# Shaping a minibinder against the copper chaperone PCu(A)C

The starting design is a 74-residue minibinder, a helix followed by several strands, that lays its helix across the strands and loops of the copper chaperone PCu(A)C from Alphaproteobacteria. Every structure and binding effect described here is predicted by computation, not measured.

Target sequence: MMKHFALAGAILMGLSTPSFAADISVEGVWARASAGMARAGAAFMTIKNTGMADKLVSAKANISNTTELHTHLHENGVMKMRQVKNIAVDKGMTMLKPGGDHVMFMGLNEALKEGETFPLTLVFEKAGEMNVTVNVKKVGAMGMSHGKMKHDMEKKAHDMMKKY

Starting binder sequence: DDEEQLWMALEGSLEHLELSEAEIVKKLPIKEKDGKLEITITIRSKNKLYTFIFEYDPETEDYEILELTEKVLQ

Folding the sequences together gives this model.
């Protein structure tokens, strides 16, 4: 019925990212490997939204008993981590990163091992379900902070330019 | 600067103890010892306090828990 209109739609059926749902895309999904006897873990990612404001309302993974959304609060000089019901995904870029919003896995079935991958389903209020692949990194992988990461990058650059 | 290491320590503590929420209620200035960072924090979750001493190696990006103590609040 819509074959002559489907030619424009066929571009949308190409090898688009598996994380596409309307105007949402998710990139750079990673977690730290488990340290020692740890039975919890966290995942981080970048969410890009070119459409209307949305919310990440839940996440699901078979690697744990429970999957939660968490955020950080700074109150009266105290750093707090709290479960939240959703994470706002406004137009633009939303980063789930160490020290900020993130996905938390409680009751891991098995330790997360560096170099492995596992599936994660993200549930957005408007965009619906999106499946992503989590890449497991080193046990001590650092989250991004503007101060710490910038300093390390400057030191590495100076070492590379060491001829002076 | 210290804030990134404190976030790492808090997240590591939660992962180690499988806690869904906690807060840092005490911290010591981060010490450098033989090129590694020693991070001491006390976190509270519900009626318990946990004091961790982490050793972080910025060269390998690995950390180790050197000490963990627990205190139950009355």
């Amino acid at each position: 019925m819509m074959k002559h209109f489907a030619l424009a739609g066929a571009i949308l059926m190409g090898l688009s990212t598996p994380s596409f749902a309307a105007d949402i895309s998710v990139e750079g999904v990673w977690a730290r490997a488990s340290a020692g006897m740890a039975r919890a873990g966290a995942a981080f990612m970048t969410i890009k939204n070119t459409g209307m404001a949305d919310k990440l309302v839940s996440a699901k993974a078979n690697i744990s008993n429970t999957t939660e959304l968490h955020t950080h609060l700074h109150e009266n000089g105290v750093m707090k981590m709290r479960q939240v019901k959703n994470i706002a995904v406004d137009k633009g870029m939303t980063m789930l990163k160490p020290g900020g919003d993130h996905v938390m896995f409680m009751g891991l079935n098995e330790a997360l091992k560096e170099g492995e991958t596992f599936p994660l389903t993200l549930v957005f209020e408007k965009a619906g379900e999106m499946n992503v692949t989590v890449n497991v990194k080193k046990v001590g992988a650092m989250g991004m902070s503007h101060g710490k990461m910038k300093h390390d990058m400057e030191k590495k650059a100076h070492d590379m330019m060491k001829k002076y | 600067d210290d804030e990134e290491q404190l976030w790492m320590a808090l997240e590591g503590s939660l992962e180690h103890l499988e806690l869904s929420e906690a807060e840092i209620v005490k911290k010591l200035p981060i010490k450098e010892k033989d090129g590694k960072l020693e991070i001491t924090i006390t976190i509270r979750s519900k009626n318990k306090l946990y004091t961790f001493i982490f050793e972080y190696d910025p060269e390998t990006e690995d950390y180790e828990i050197l000490e963990l103590t627990e205190k139950v609040l009355q």

On the binder's helix, W7 rests against target H74, M79 and G99, M8 meets target M142, and L14 meets target M81. Binder E11 and E15 form salt bridges with target R32. Beyond the helix, binder E18 lies against target A40 and M106, E23 against target V78, and Y63 against target G140.

Each candidate edits the best design so far, called the incumbent, and its edits carry forward only if it takes over. Residues belong to the binder unless marked as the target's.

## The helix and the loop that follows

The first candidate shortens two acidic side chains with E4D and E15D. E4 has no steady partner, while E15 pairs with target R32. The variant's predicted binding is weaker than the incumbent's. It cannot be placed reliably on the target. Aspartate may fall short of the arginine, though E4D could also contribute.

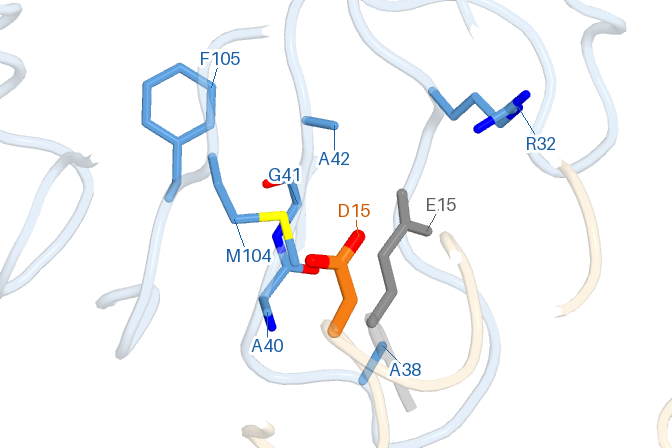
E15D, laid onto the incumbent's pose near target R32, A40 and M104, with the old side chain gray, the new one orange and target residues blue. Dashes in these pictures mark polar contacts in a single prediction; only those that persist from model to model count as bonds in the text.

E3I and E4Y replace glutamates at the start of the helix, neither in steady contact with the target. Owing to the pair, the modelled complex weakens greatly. No dependable pose emerges, and the old contacts do not explain the loss. Acidic residues often stabilize a helix's amino end, which may matter here.

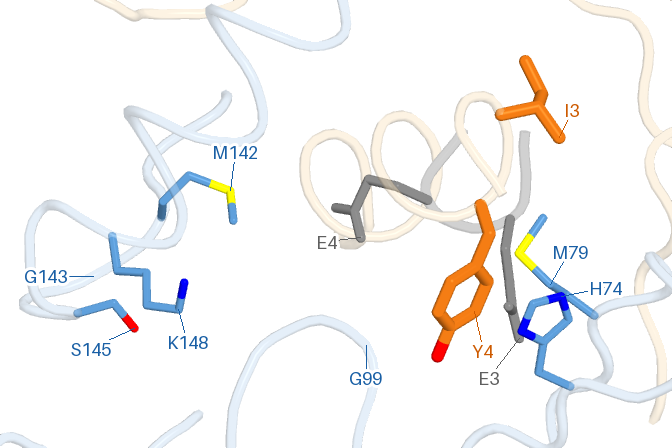
E3I and E4Y, with target H74, M79 and M142.

Next come H16I and Y56M. H16, on the helix, grazes target A35 and A38, while Y56, on a strand, has no lasting contact. With these edits, predicted binding comes out weaker. The placement is uncertain, and such faint original contacts give little reason to blame either edit in particular.

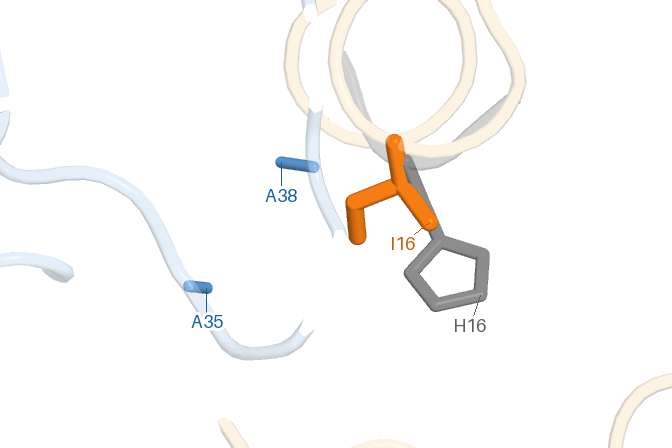
H16I, overlaid on the incumbent's pose beside target A35 and A38.

E18I alone changes the loop residue lying against target A40 and M106. This variant is predicted to bind far more weakly than the incumbent. It finds no convincing pose. Nonpolar neighbors might seem to invite isoleucine, but the site probably needs glutamate's reach or polar tip, both missing from a short, branched side chain.

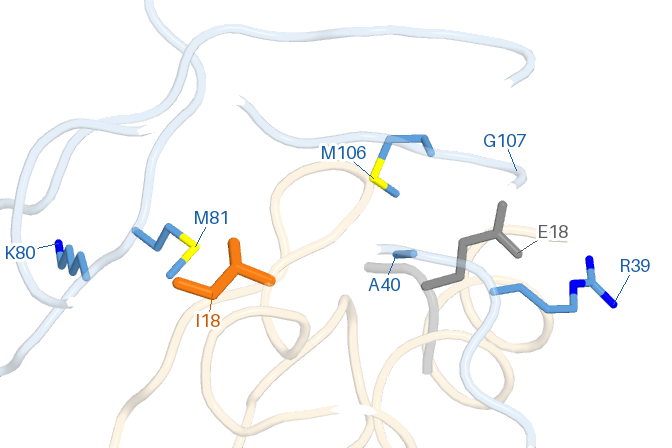
E18I on the incumbent's pose, with target R39, A40, M106 and G107.

E11L comes with S20N. E11 pairs with target R32 and leans on target P98, while S20 in the loop has no steady partner. These edits weaken the computed complex sharply. Its geometry is unresolved. Leucine cannot form a salt bridge, which is a likely cause, although S20N is not tested separately.

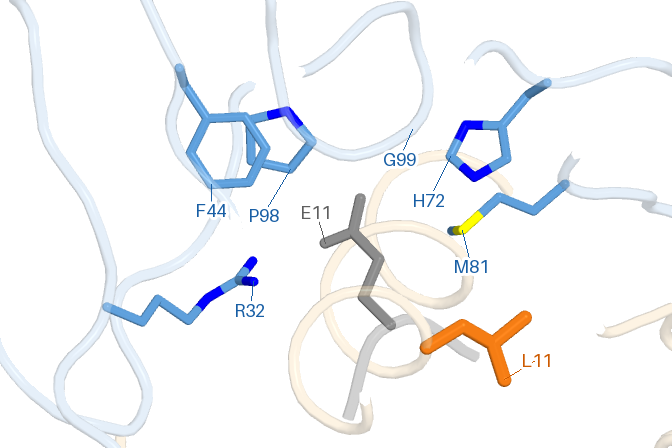
E11L on the incumbent's pose, near target R32, H72 and P98.

E15P alters the other partner of target R32, and E61M alters a strand residue without steady contact. Predicted binding comes out far weaker. No reliable pose is available, but proline removes both the charge and a backbone NH, so it plausibly costs the salt bridge and distorts the helix.

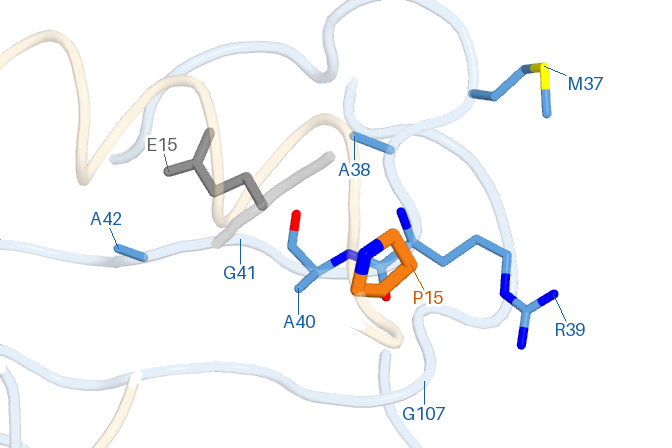
E15P, superimposed on the incumbent's pose by target A38, R39 and A40.

H16W and S20H enlarge two residues, the first brushing target A35 and A38 and the second making no consistent contact. The variant's expected binding is weaker than the incumbent's. Its position on the target is unclear. Crowding near the end of the helix is possible, but the contacts do not establish it.

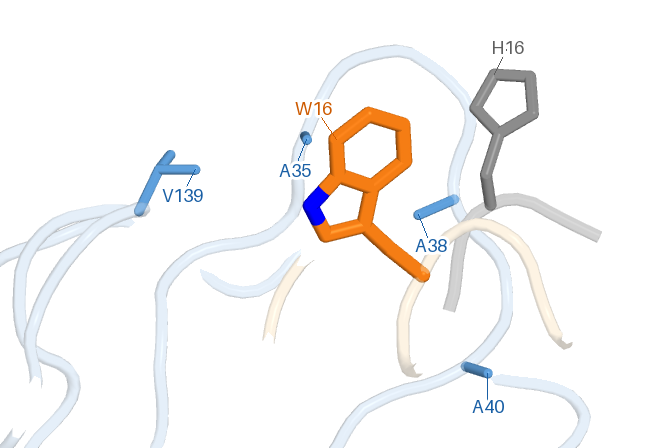
H16W, with target A35, A38, A40 and V139.

S20G removes that same serine side chain, and T60K changes a loop residue at the edge of target K138. Owing to these edits, the predicted complex strengthens, and this candidate becomes the incumbent. The binder shifts, bringing G20 lightly against a patch that includes target E68, H70 and Q83, while K60 still only skims target K138. L10 now meets target K80, E21 meets target R82, and E15 makes a backbone hydrogen bond with target A40, though Y63 leaves target G140. Glycine's flexibility may allow this reseating, but neither edit can take sole credit.

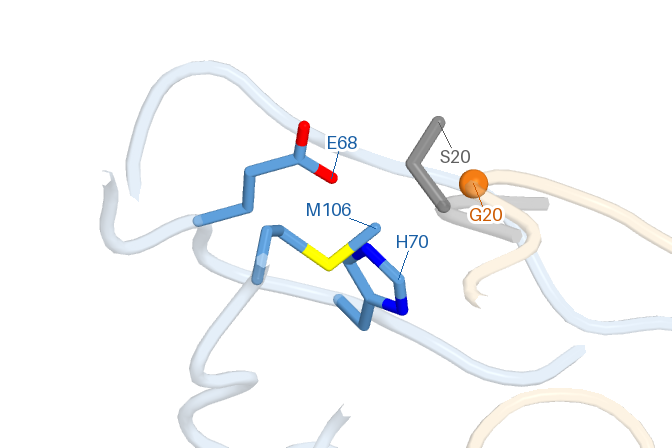
S20G, with target E68, H70 and M106.

## The first strand and the helix face

Q5M and E21R are made on this new background. Q5 grazes target M142, and E21, on the first strand, lies against target R82. With these edits, computed binding comes out far weaker. The binder has no well-defined placement. Putting an arginine beside another arginine suggests charge repulsion, although Q5M may share responsibility.

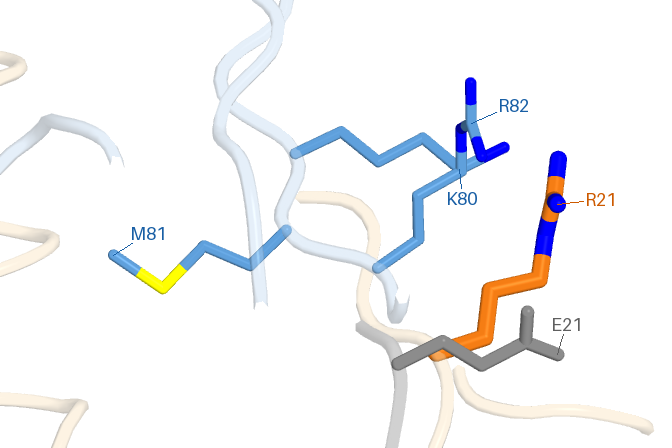
E21R on the incumbent's pose, beside target K80, M81 and R82.

E4A trims a helix residue that only brushes target M142. This variant is predicted to bind more weakly than the incumbent. A4 brushes the same methionine, so contacts do not explain the difference. Glutamate may instead help through helix stability or longer-range electrostatics.

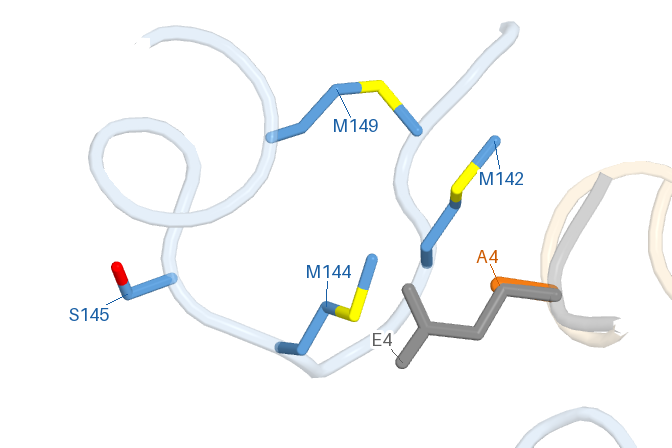
E4A, with target M142, M144, S145 and M149.

A22R changes a strand residue whose backbone hydrogen-bonds to that of target M81. Owing to this edit, the modelled complex weakens greatly. No trustworthy pose remains. Backbone pairing requires a close approach, and the bulky, charged arginine probably does not fit where alanine does.

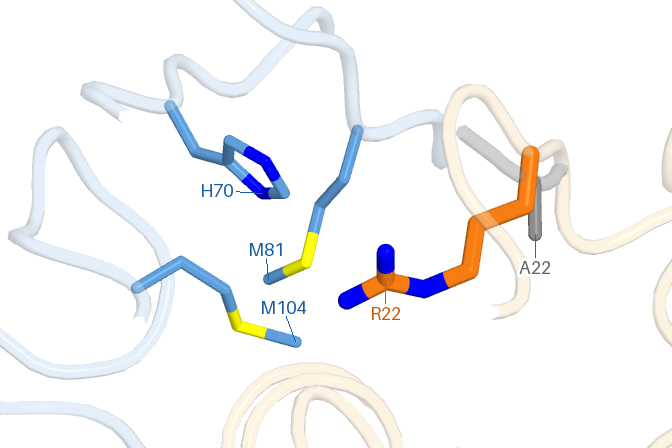
A22R, overlaid on the incumbent's pose near target H70, M81 and M104.

E4Q is paired with E18D. E4 skims target M142, while E18 now rests on target R39 and M106 and hydrogen-bonds to the backbone of target G107. Predicted binding comes out far weaker. The pose is uncertain. Aspartate may be too short for that hydrogen bond, consistent with the E18I result, but the charge at position 4 is lost too.

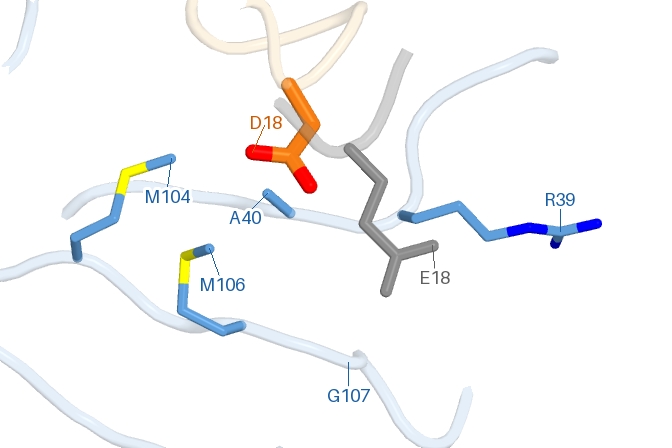
E18D, with target R39, M106 and G107.

L14A shrinks a helix residue that presses against target M81. The variant's predicted binding is far stronger, and it becomes the incumbent. A14 still contacts target M81. Since the smaller residue keeps the same partner, leucine is probably too bulky here, and alanine may let the helix settle more comfortably.

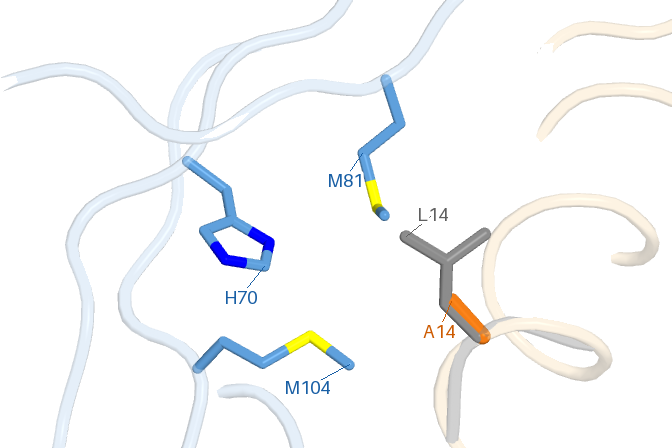
L14A, with target H70, M81 and M104.

L10Y and D62P follow. L10 nestles against target H72, K80 and M81, while D62, on a strand, lightly meets target V139 and G140. Together the edits weaken the computed complex severely. With no clear pose, two explanations remain open: tyrosine may overfill the leucine's space, or proline may disrupt the strand.

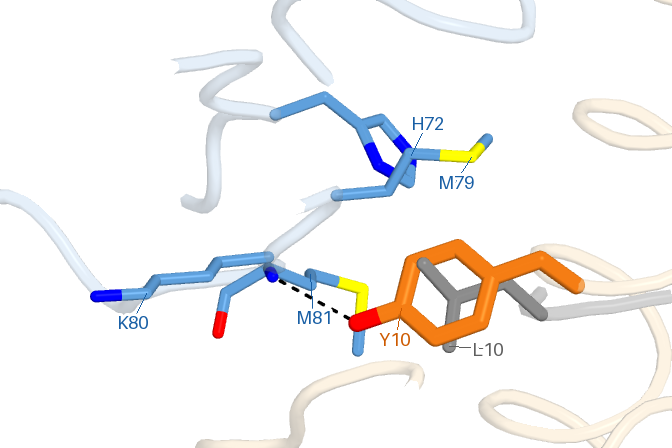
L10Y, among target H72, M79, K80 and M81.

## The contacts around target H74, M79 and Q83

L6Y changes a helix residue resting on target M79. Alongside it, G20S restores serine where glycine's backbone now hydrogen-bonds to that of target Q83. With these edits, predicted binding comes out stronger, and both carry forward. Y6 stays on target M79, S20 keeps the backbone bond and adds a hydrogen bond to target E68, and M8 gains contact with target G140. The ring may cover the methionine better, and serine may suit the loop as it now sits, but their contributions cannot be separated.

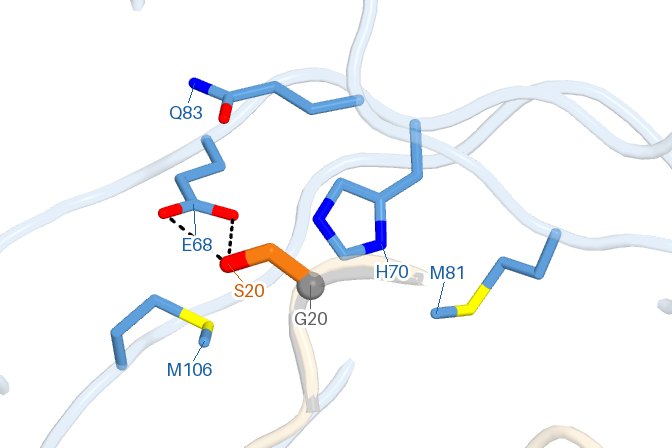
G20S, with target E68, H70 and Q83.

W7Q replaces the ring lying against target H72, H74, M79 and G99, and E21F replaces the glutamate beside target R82. This variant is expected to bind far more weakly than the incumbent. It has no reliable placement. Losing tryptophan's broad surface is a likely cost, as is losing a negative charge near the arginine.

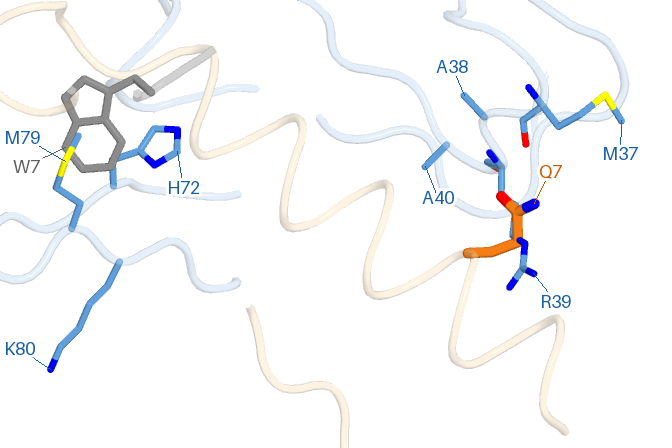
W7Q on the incumbent's pose, with target H72, M79 and K80.

W7F keeps an aromatic ring at that site, while E18D shortens the residue touching target R39, A40 and M106 and bonding to target G107. Owing to these edits, the predicted complex weakens greatly. The pose is again unresolved. E18D now appears in two large losses, which casts suspicion on it and leaves open whether phenylalanine alone would be tolerated.

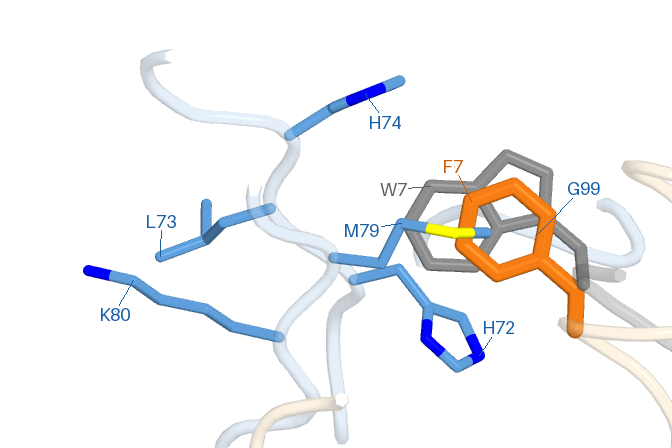
W7F, with target H72, H74, M79 and G99.

S20Q comes with E23K. S20 hydrogen-bonds to target E68 and Q83, and E23 lies along target V78 and K80. Computed binding comes out far weaker. The binder adopts a different pose, with Q20 making a backbone bond to target M81 and K23 retaining only target V78. Glutamine may be too long for serine's place, and lysine may be repelled by target K80.

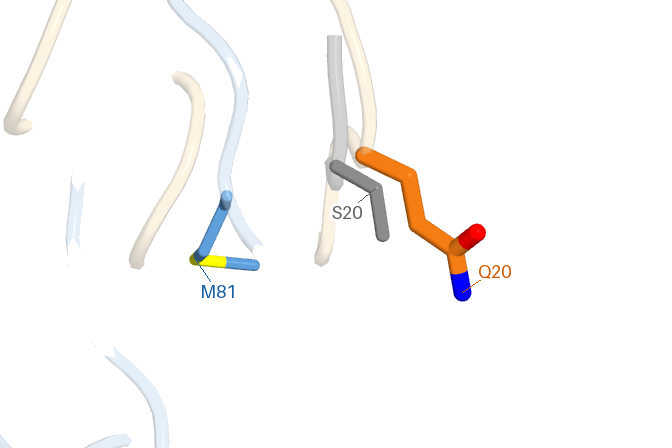
S20Q beside target M81, with the incumbent laid onto the new pose.

E3M and Y56R alter residues that now engage the target. E3 hydrogen-bonds to target H74, while Y56 bonds to the backbone of target G140 and rests against it and target M142. The variant's predicted binding is far weaker than the incumbent's. Neither new residue holds a steady contact, and the binder shifts. Y6 loses target M79, and W7 loses target H72 and G99. In exchange, L10 meets target M79, E15 pairs with target R32, and Y63 meets target G140. The lost hydrogen bonds may help hold the binder in register, and the new contacts apparently do not compensate.

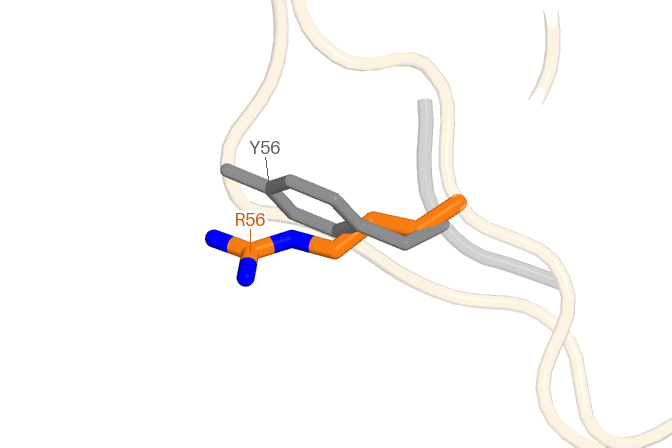
Y56R, with the incumbent laid onto the new pose and no target residue near enough to draw.

## The interface as a whole

The best design is the incumbent established by L6Y and G20S. Because position 20 returns to serine, it differs from the start only by L6Y, L14A and T60K. Its interface is modelled with confidence, and its predicted binding is far stronger than the starting design's.

Final binder sequence: DDEEQYWMALEGSAEHLELSEAEIVKKLPIKEKDGKLEITITIRSKNKLYTFIFEYDPEKEDYEILELTEKVLQ

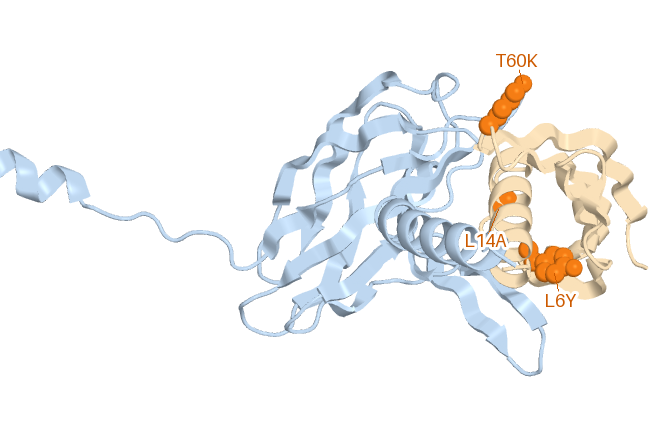
The whole final complex, with the target pale blue, the binder pale orange and side chains that differ from the start as orange spheres.

The predictions favor a helix whose nonpolar side chains are sized to the target's methionines. Aromatic Y6 and W7 cover target M79, M8 meets target M142, and L10 and A14 meet target M81. A small residue at position 14 is the clearest preference, since that gain comes from a single edit. On the polar side, E11 pairs with target R32, while E15 ends up making backbone bonds with target R39 and A40.

Beyond the helix, they favor a full-length glutamate at position 18, reaching target G107, and a small residue at position 20, where serine can bond to target E68. The first strand pairs its backbone with target M81 and M79 through A22 and I24, and appears to suit a small side chain at 22 and acidic ones at 21 and 23, beside target R82 and K80. At the edges, E3 holds target H74, Y56 and E61 hold target G140, and Y63 rests on target A35 and V139.

The predictions disfavor isoleucine at 18, arginine at 22 and removing the glutamate at 4. Less certainly, because the edits come in pairs, they argue against shortening or neutralizing the other interface glutamates, replacing W7 or Y56, placing positive charge at 21 or 23, and putting proline into the helix or a strand.